# Nanobody variants against bacterial ribosome-binding factor A

Target sequence: MASSHRVGRVRETLMREFSDIVRGLKDPRVRFVTVVDTDVSPDLRYATMYVSVIGSEEARIGATKALQGATAYIRREVARRLPMRYVPEISVTYDETAERAARLTLLIDRANAGESTAVEDAESPS

Starting nanobody, numbered sequentially: QVQLQESGGGLVQAGGSLRLSCAASGNILRVVNSGWYRQAPGKERELVAGINENGDLNYADSVKGRFTISRDNAKNTVYLQMNSLKPEDTAVYYCAVVIRLRNSGGTKSRYWGQGTQVTVSS

A model of the two together, with the target as the first chain:
């Protein structure tokens, strides 16, 4: 297991490289994709790329498929750019979908508990 | 730590013009991607226009030639110029921005405006 400081450094480095690689992809389906966050497993073997898309629902689905099909290419680009002994396996998660699912779960929990609260769109608790 | 201020909506006669603004303030390094969405009563929210980090533009077919998205990076503001407005443009308009936050290790977040009503009378 890598230290939390090393995991954090790798996460930040991969976040930059993923953003640069995705911005350079020529597939028109990913033109409005943004890499919003990256997680890296403690053993540095797996990385998750979180993405957001400005577009129609169909465009968002197409962008996700394009990125999922490009993970091997993205991994090879990371290997060329970084002096890493082992480049993590890469998966792609659509961040807006995860936020929608979390909001729905919260609304269901509030209805069951009888609470009334508003969920702020696009605001993190930072 | 990020606030969006939308303005520019209102009531206008068909053929008229409105200009929407969405200004972002707070813990912002820069605005990366932006868009305007709209939602009419009983309909799903739809994309109207988008602008990405490279300046590429995306418009819904129904607004091409009439609407123009633009931005001012120095002011962290996104605009939608709406010309030749039609009654079917009546909707609540929402800005959506993806923002790179200060001191976040490169993390970005998506934010939605509160919505501004646009009503086009015939």
């Amino acid at each position: 297991m890598a230290s939390s400081h090393r995991v954090g450094r790798v996460r930040e480095t991969l976040m930059r490289e993923f953003s640069d690689i995705v911005r350079g992809l020529k597939d028109p389906r990913v033109r409005f994709v943004t890499v919003v966050d990256t997680d890296v497993s403690p053993d540095l073997r797996y990385a998750t790329m979180y993405v957001s898309v400005i577009g129609s629902e169909e465009a968002r689905i197409g962008a996700t498929k394009a990125l999922q099909g490009a993970t091997a290419y993205i991994r090879r680009e990371v290997a060329r750019r970084l002096p890493m002994r082992y480049v993590p396996e890469i998966s792609v998660t659509y961040d807006e979908t995860a936020e929608r699912a979390a909001r729905l779960t919260l609304l269901i929990d509030r209805a069951n508990a009888g609470e009334s609260t508003a969920v702020e769109d696009a605001e993190s608790p930072s | 730590q990020v606030q969006l201020q939308e303005s520019g909506g209102g009531l206008v006669q068909a053929g008229g013009s409105l200009r929407l603004s969405c200004a972002a303030s707070g813990n912002i390094l820069r605005v990366v991607n932006s868009g305007w969405y709209r939602q009419a009563p009983g309909k799903e929210r739809e994309l109207v226009a988008g602008i990405n980090e490279n300046g590429d533009l995306n418009y819904a077919d129904s607004v091409k030639g009439r609407f123009t998205i633009s931005r001012d990076n120095a002011k962290n503001t996104v605009y939608l110029q709406m010309n030749s407005l039609k009654p079917e443009d009546t909707a609540v308009y929402y800005c959506a921005v993806v923002i790179r936050l200060r001191n976040s290790g490169g993390t970005k977040s998506r934010y939605w405006g509160q919505g501004t009503q646009v009503t086009v009378s015939s």

All structures and binding effects here are computed, reflecting how a predicted interface is judged rather than any measurement.

## N52I and T107Y

Q: How does the starting nanobody respond to N52I in CDR2 with T107Y in CDR3?

A: It is predicted to bind far worse and remains the current lead only in its unaltered form. Originally, N52 hydrogen-bonds to the target's R31 backbone and rests against its F32, while T107 hydrogen-bonds to target R11. Isoleucine cannot make asparagine's bond and tyrosine is much bulkier than threonine, but without a reliable pose neither can be singled out.

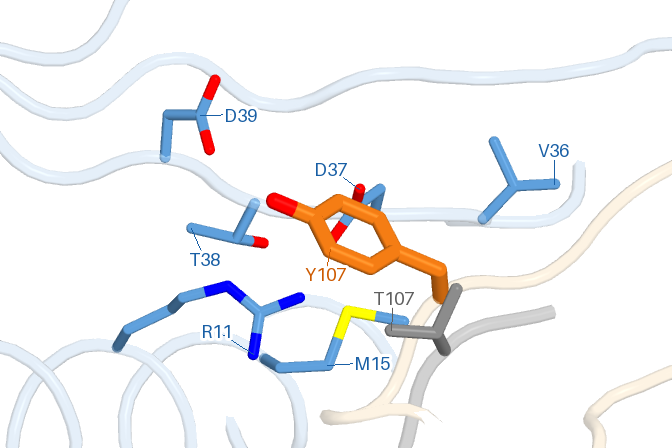
T107Y overlaid on the earlier pose near target R11 and D37, with the old side chain gray, the new one orange and target residues blue. In every panel, a dashed line is a polar contact in that particular model; only those that persist from model to model count as bonds in the text.

## G35F, N54D and Y111I

Q: What follows from G35F in CDR1, N54D in CDR2 and Y111I in CDR3?

A: The modelled interaction gets much weaker, with no dependable pose. Beforehand, G35 grazes target I54, the binder's N54 grazes target R23, and Y111 has no lasting contact. A phenylalanine ring may not fit in glycine's place, though any of the substitutions could contribute.

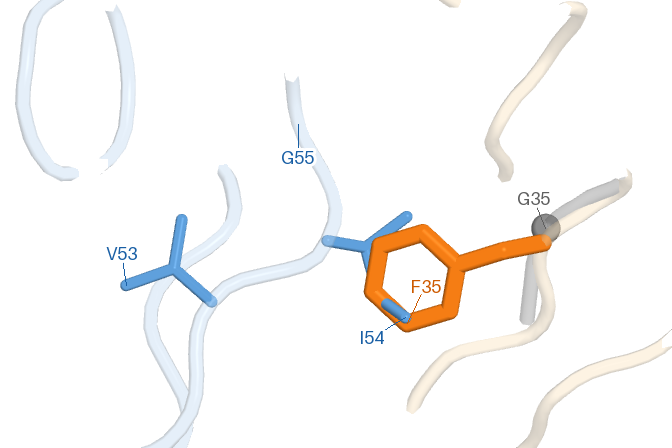
G35F overlaid on the earlier pose beside target V53, I54 and G55.

## G50Y

Q: What does G50Y in CDR2 do by itself?

A: This variant is predicted to bind far worse and cannot be placed with confidence. G50 lies just within reach of target F32 and I54, so the likely explanation is too little room for a large ring.

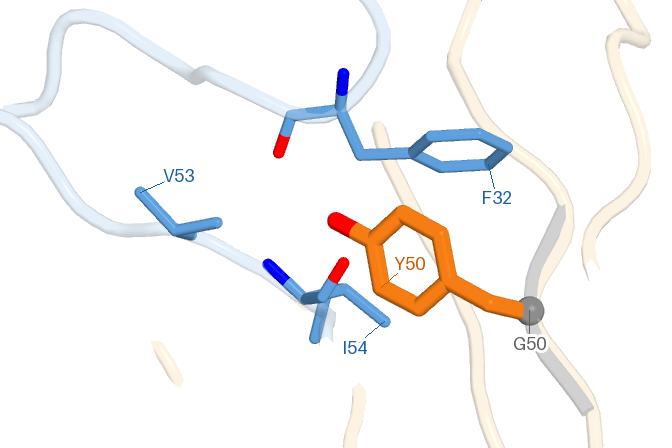
G50Y overlaid on the earlier pose near target F32, V53 and I54.

## T107R

Q: How does T107R in CDR3 change the picture?

A: The modelled interaction gets much stronger, and this variant becomes the current lead. Threonine's hydrogen bond to target R11 gives way to an arginine that lies against target D37 and forms a salt bridge with it. That pairing apparently outweighs the nearby positive charge of R11. As the pose shifts, binder V98 also reaches target I54, and binder G105 makes a backbone hydrogen bond to R11.

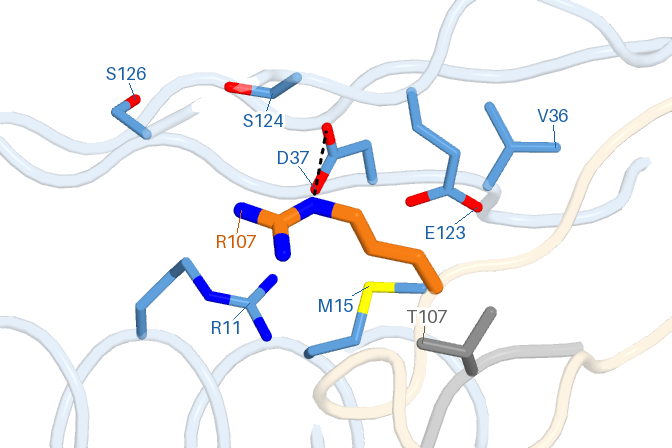
T107R with target R11, M15, V36 and D37.

## V98F and Y111H

Q: What happens with V98F and Y111H, both in CDR3?

A: Predicted binding gets better, making this the current lead. Valine touches target T34 and I54, whereas phenylalanine also covers V36 and S52 in an adjusted pose. Histidine gives up tyrosine's contacts with target A118 and E120. Wider coverage of the target's strands is the plausible benefit, although this pair does not isolate it.

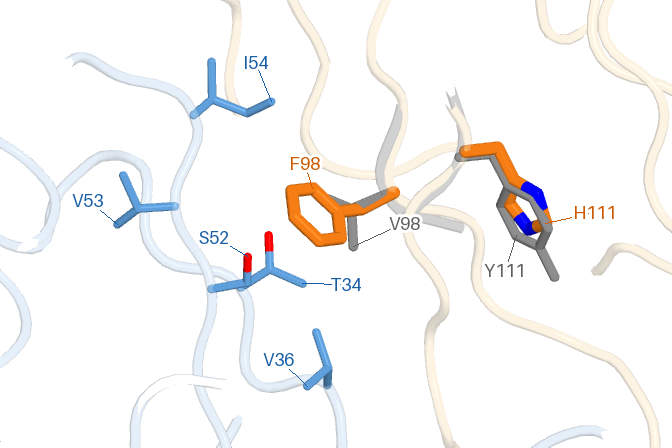
V98F and Y111H, with the old binder overlaid on the new pose, near target T34, V36, S52 and I54.

## N54D, F98Y and S104R

Q: What is the effect of N54D in CDR2 with F98Y and S104R in CDR3?

A: The modelled interaction is about the same, so the current lead stays. Binder D54 turns a faint contact with target R23 into a salt bridge. Y98 keeps phenylalanine's contacts and adds a hydrogen bond to target S52, while R104 loses serine's slight touch on target R11. The new polar bonds may merely repay the cost of shedding water.

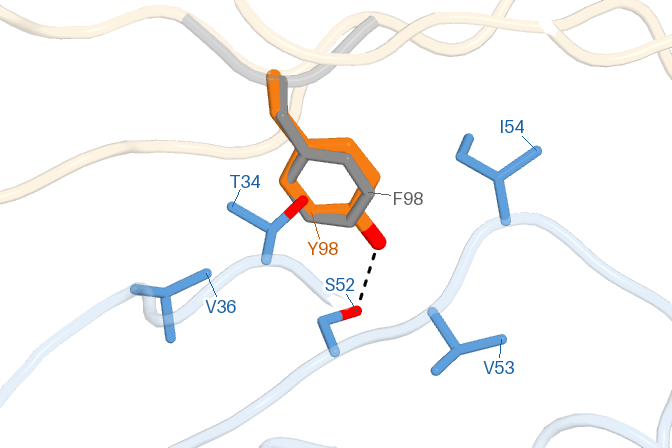
F98Y among target T34, V36, S52 and I54.

## G105H and R107N

Q: How does the CDR3 pair G105H and R107N fare?

A: It is predicted to bind worse and is dropped. H105 keeps the backbone bond to target R11 and adds a hydrogen bond to target E12. N107 hydrogen-bonds to R11 and target D37 but, being neutral, forfeits the salt bridge. Either that loss or replacing a flexible glycine could be responsible.

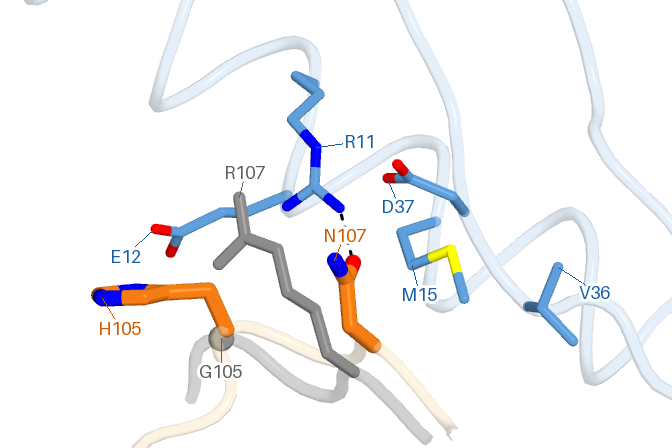
R107N and G105H, with the old binder overlaid on the new pose, near target R11, E12 and D37.

## K108V

Q: What does K108V in CDR3 do alone?

A: Predicted binding is essentially unchanged, and the current lead stands. Lysine's hydrogen bonds to target S19 and the V35 backbone disappear. In a shifted pose, valine keeps the contact with target T34 and the backbone pairing with V36, and now nestles against V36 too. Valine suits strands, and its packing may offset the lost bonds.

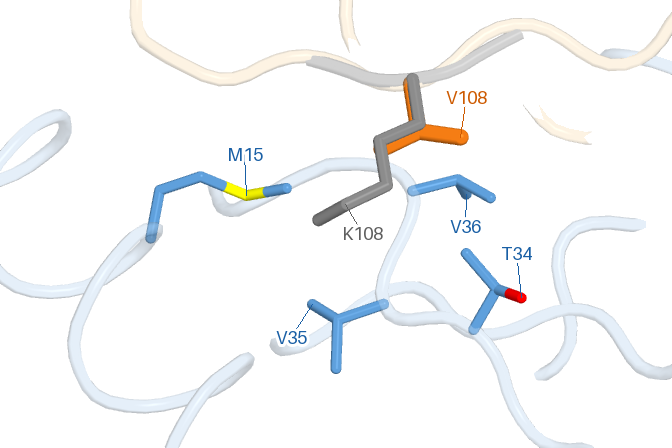
K108V, with the old binder overlaid on the new pose, beside target T34, V35 and V36.

## L29I, L101Y and R107K

Q: What comes of L29I in CDR1 with L101Y and R107K in CDR3?

A: The modelled interaction holds about level, so nothing is carried forward. Binder positions 29 and 101 have no persistent target contact before or after. Lysine loses arginine's contact with target R11 but preserves the salt bridge to target D37, suggesting that either positive side chain can serve.

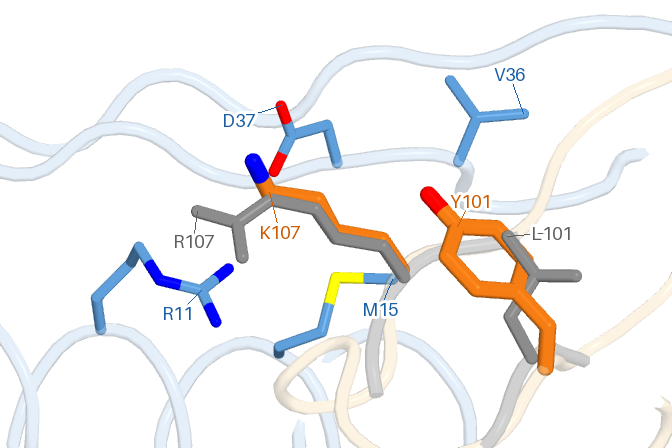
R107K and L101Y, with the old binder overlaid on the new pose, near target R11 and D37.

## L29K and R107D

Q: What about L29K in CDR1 with R107D in CDR3?

A: The variant is predicted to bind far worse and is set aside. Position 29 remains out of contact, while D107 loses the salt bridge and only brushes target M15. The pose moves, breaking backbone bonds from binder G105 to target R11 and from binder K108 to target V36. Repulsion between the new aspartate and target D37 is a likely cause.

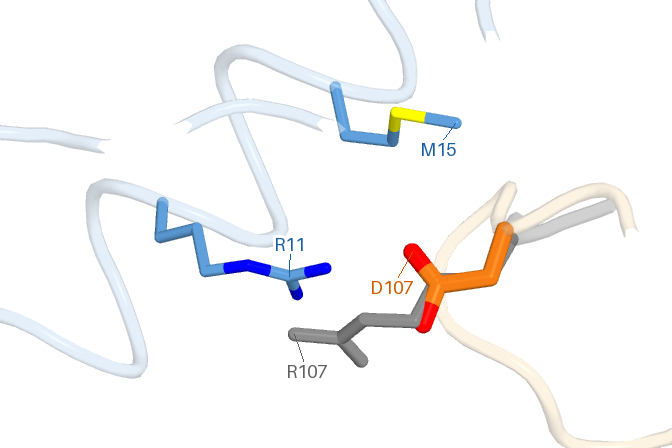
R107D, with the old binder overlaid on the new pose, near target R11 and M15.

## S34A, K108V and R110L

Q: How does S34A in CDR1 combine with K108V and R110L in CDR3?

A: The modelled interaction gets stronger, and this becomes the current lead. A34, like serine, only skims target I54. V108 again trades lysine's side-chain bonds for packing across target T34 and V36. As the pose shifts, L110 exchanges arginine's hydrogen bond to target S52 for a nonpolar contact with A98 on a target helix. Since K108V alone is neutral, the gain probably needs at least one of the other substitutions.

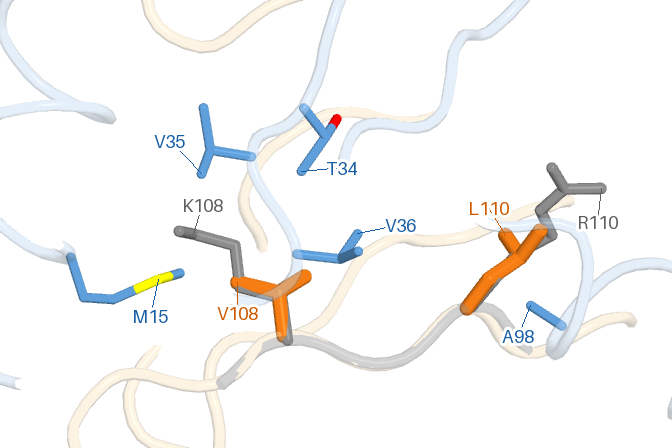
K108V and R110L, with the old binder overlaid on the new pose, near target T34, V36 and A98.

## I51T, N54S and G106P

Q: What results from I51T and N54S in CDR2 with G106P in CDR3?

A: Predicted binding gets worse, so the current lead is kept. Position 51 stays marginal to target F32, and the shorter S54 loses asparagine's hydrogen bond to the target's R23 backbone. Proline gains contact with target E12 and M15, but neighbouring G105 loses its bond to target R11. A stiffer loop or a looser hold on R23 could explain the decline.

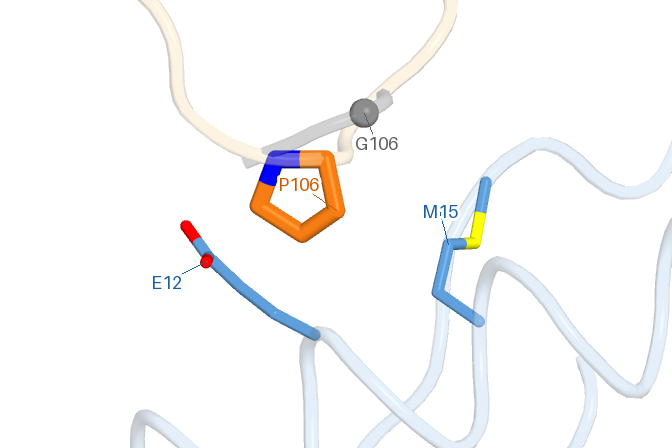
G106P beside target E12 and M15.

## L57G, A96G and G105R

Q: What do L57G in CDR2 and A96G and G105R in CDR3 do together?

A: The modelled interaction gets weaker, and the variant is dropped. R105 retains the backbone bond to target R11 and gains a salt bridge with target E12, but sits near R11's positive charge. Position 57 still grazes target F32, while 96 loses its faint touch on target I54. The pose shifts, costing hydrogen bonds from binder Y37 and N54 to target G55 and R23. The new glycines may loosen the binder's fold.

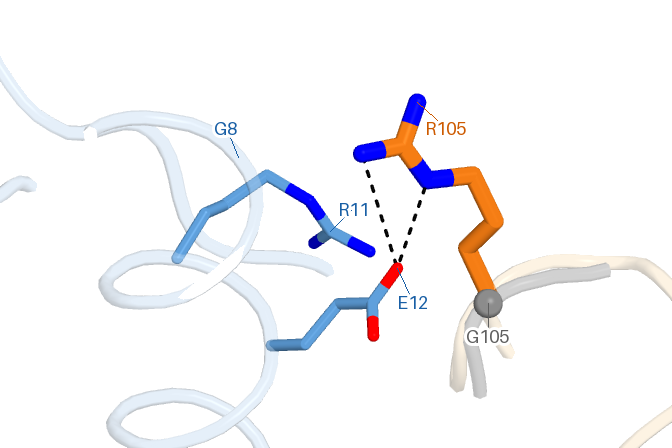
G105R, with the old binder overlaid on the new pose, near target G8, R11 and E12.

## N54D and F98L

Q: Where does N54D in CDR2 with F98L in CDR3 leave the design?

A: Predicted binding stays about the same, as does the current lead. D54 swaps a hydrogen bond to the target's R23 backbone for a salt bridge with that residue. Leucine loses phenylalanine's contacts with target T34 and V36 but keeps S52 and I54. It may be large enough, or the substitutions may offset each other.

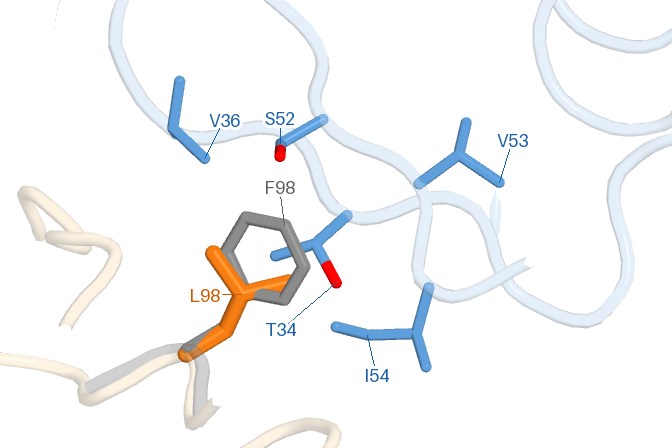
F98L near target T34, V36, S52 and I54.

## F98V

Q: What happens when F98V restores the original CDR3 valine?

A: The design is predicted to bind far worse, so phenylalanine stays. Valine touches only target T34, giving up V36, S52 and I54. The pose shifts, and binder N33 and N54 lose hydrogen bonds to the backbones of target V33 and R23. This lone substitution suggests that a larger side chain at 98 steadies the wider interface.

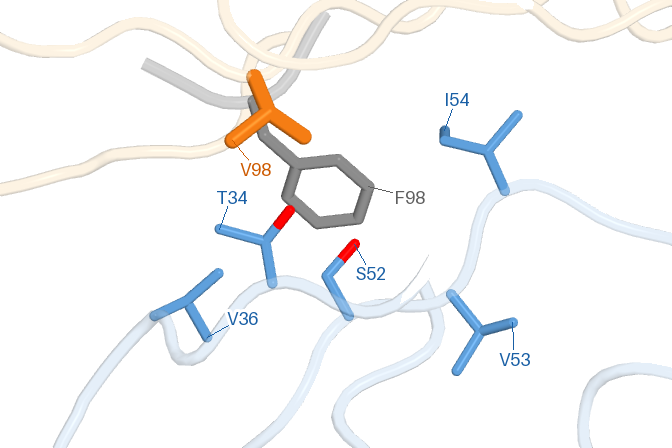
F98V near target T34, V36, S52 and I54.

## N33L, N52I and G105L

Q: What is the outcome of N33L in CDR1, N52I in CDR2 and G105L in CDR3?

A: The modelled interaction gets much weaker and no trustworthy pose emerges, so the current lead remains. In that lead, N33 hydrogen-bonds to target T34 and the V33 backbone, N52 to the target's R31 backbone, and G105 to target R11. Nonpolar side chains cannot replace the asparagines' bonds, a plausible cause, though no substitution is isolated.

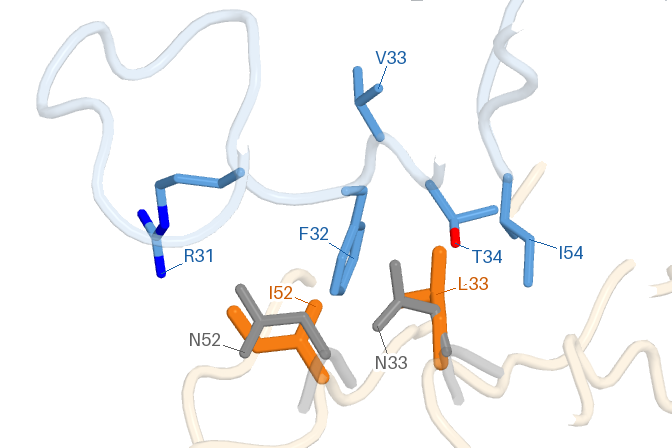
N33L and N52I near target R31, F32, V33 and T34.

## The overall best design

The best design carries S34A, V98F, T107R, K108V, R110L and Y111H, and is predicted to bind far better than the start, with a confidently modelled interface.

Final sequence: QVQLQESGGGLVQAGGSLRLSCAASGNILRVVNAGWYRQAPGKERELVAGINENGDLNYADSVKGRFTISRDNAKNTVYLQMNSLKPEDTAVYYCAVFIRLRNSGGRVSLHWGQGTQVTVSS

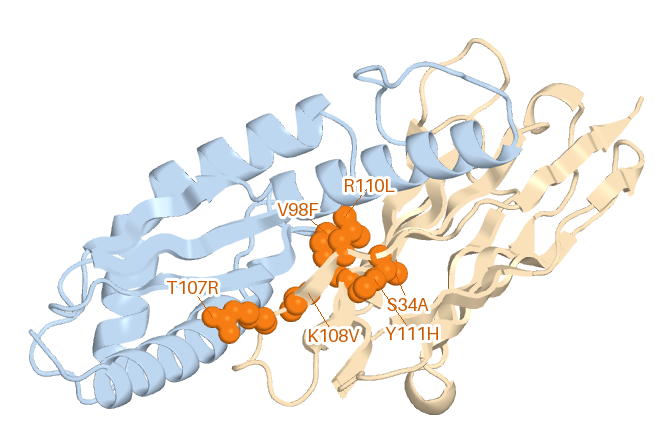
The whole final complex, with the target pale blue, the binder pale orange and side chains that differ from the start as orange spheres.

## What this target wants from a binder

The predictions most clearly favor two CDR3 features: a positive side chain at binder position 107 facing target D37, and a large hydrophobic one at 98 over target T34, V36, S52 and I54. Arginine and phenylalanine are the supported choices, while lysine at 107 and tyrosine or leucine at 98 appear tolerated in combinations.

Position 108 pairs its backbone with target V36 and accepts lysine or valine. Leucine at 110 meets target A98, though its own contribution is untested. Polar contacts complete the modelled interface, with binder N33 and N52 bonding to the target's R31–T34 stretch, and binder E53 and N54 holding target R23.

The predictions disfavor tyrosine at binder position 50 and valine at 98. With less certainty, since other substitutions accompany them, they also argue against neutral or acidic residues at 107, nonpolar replacements for N33 and N52, and replacing the glycines at 35, 105 and 106.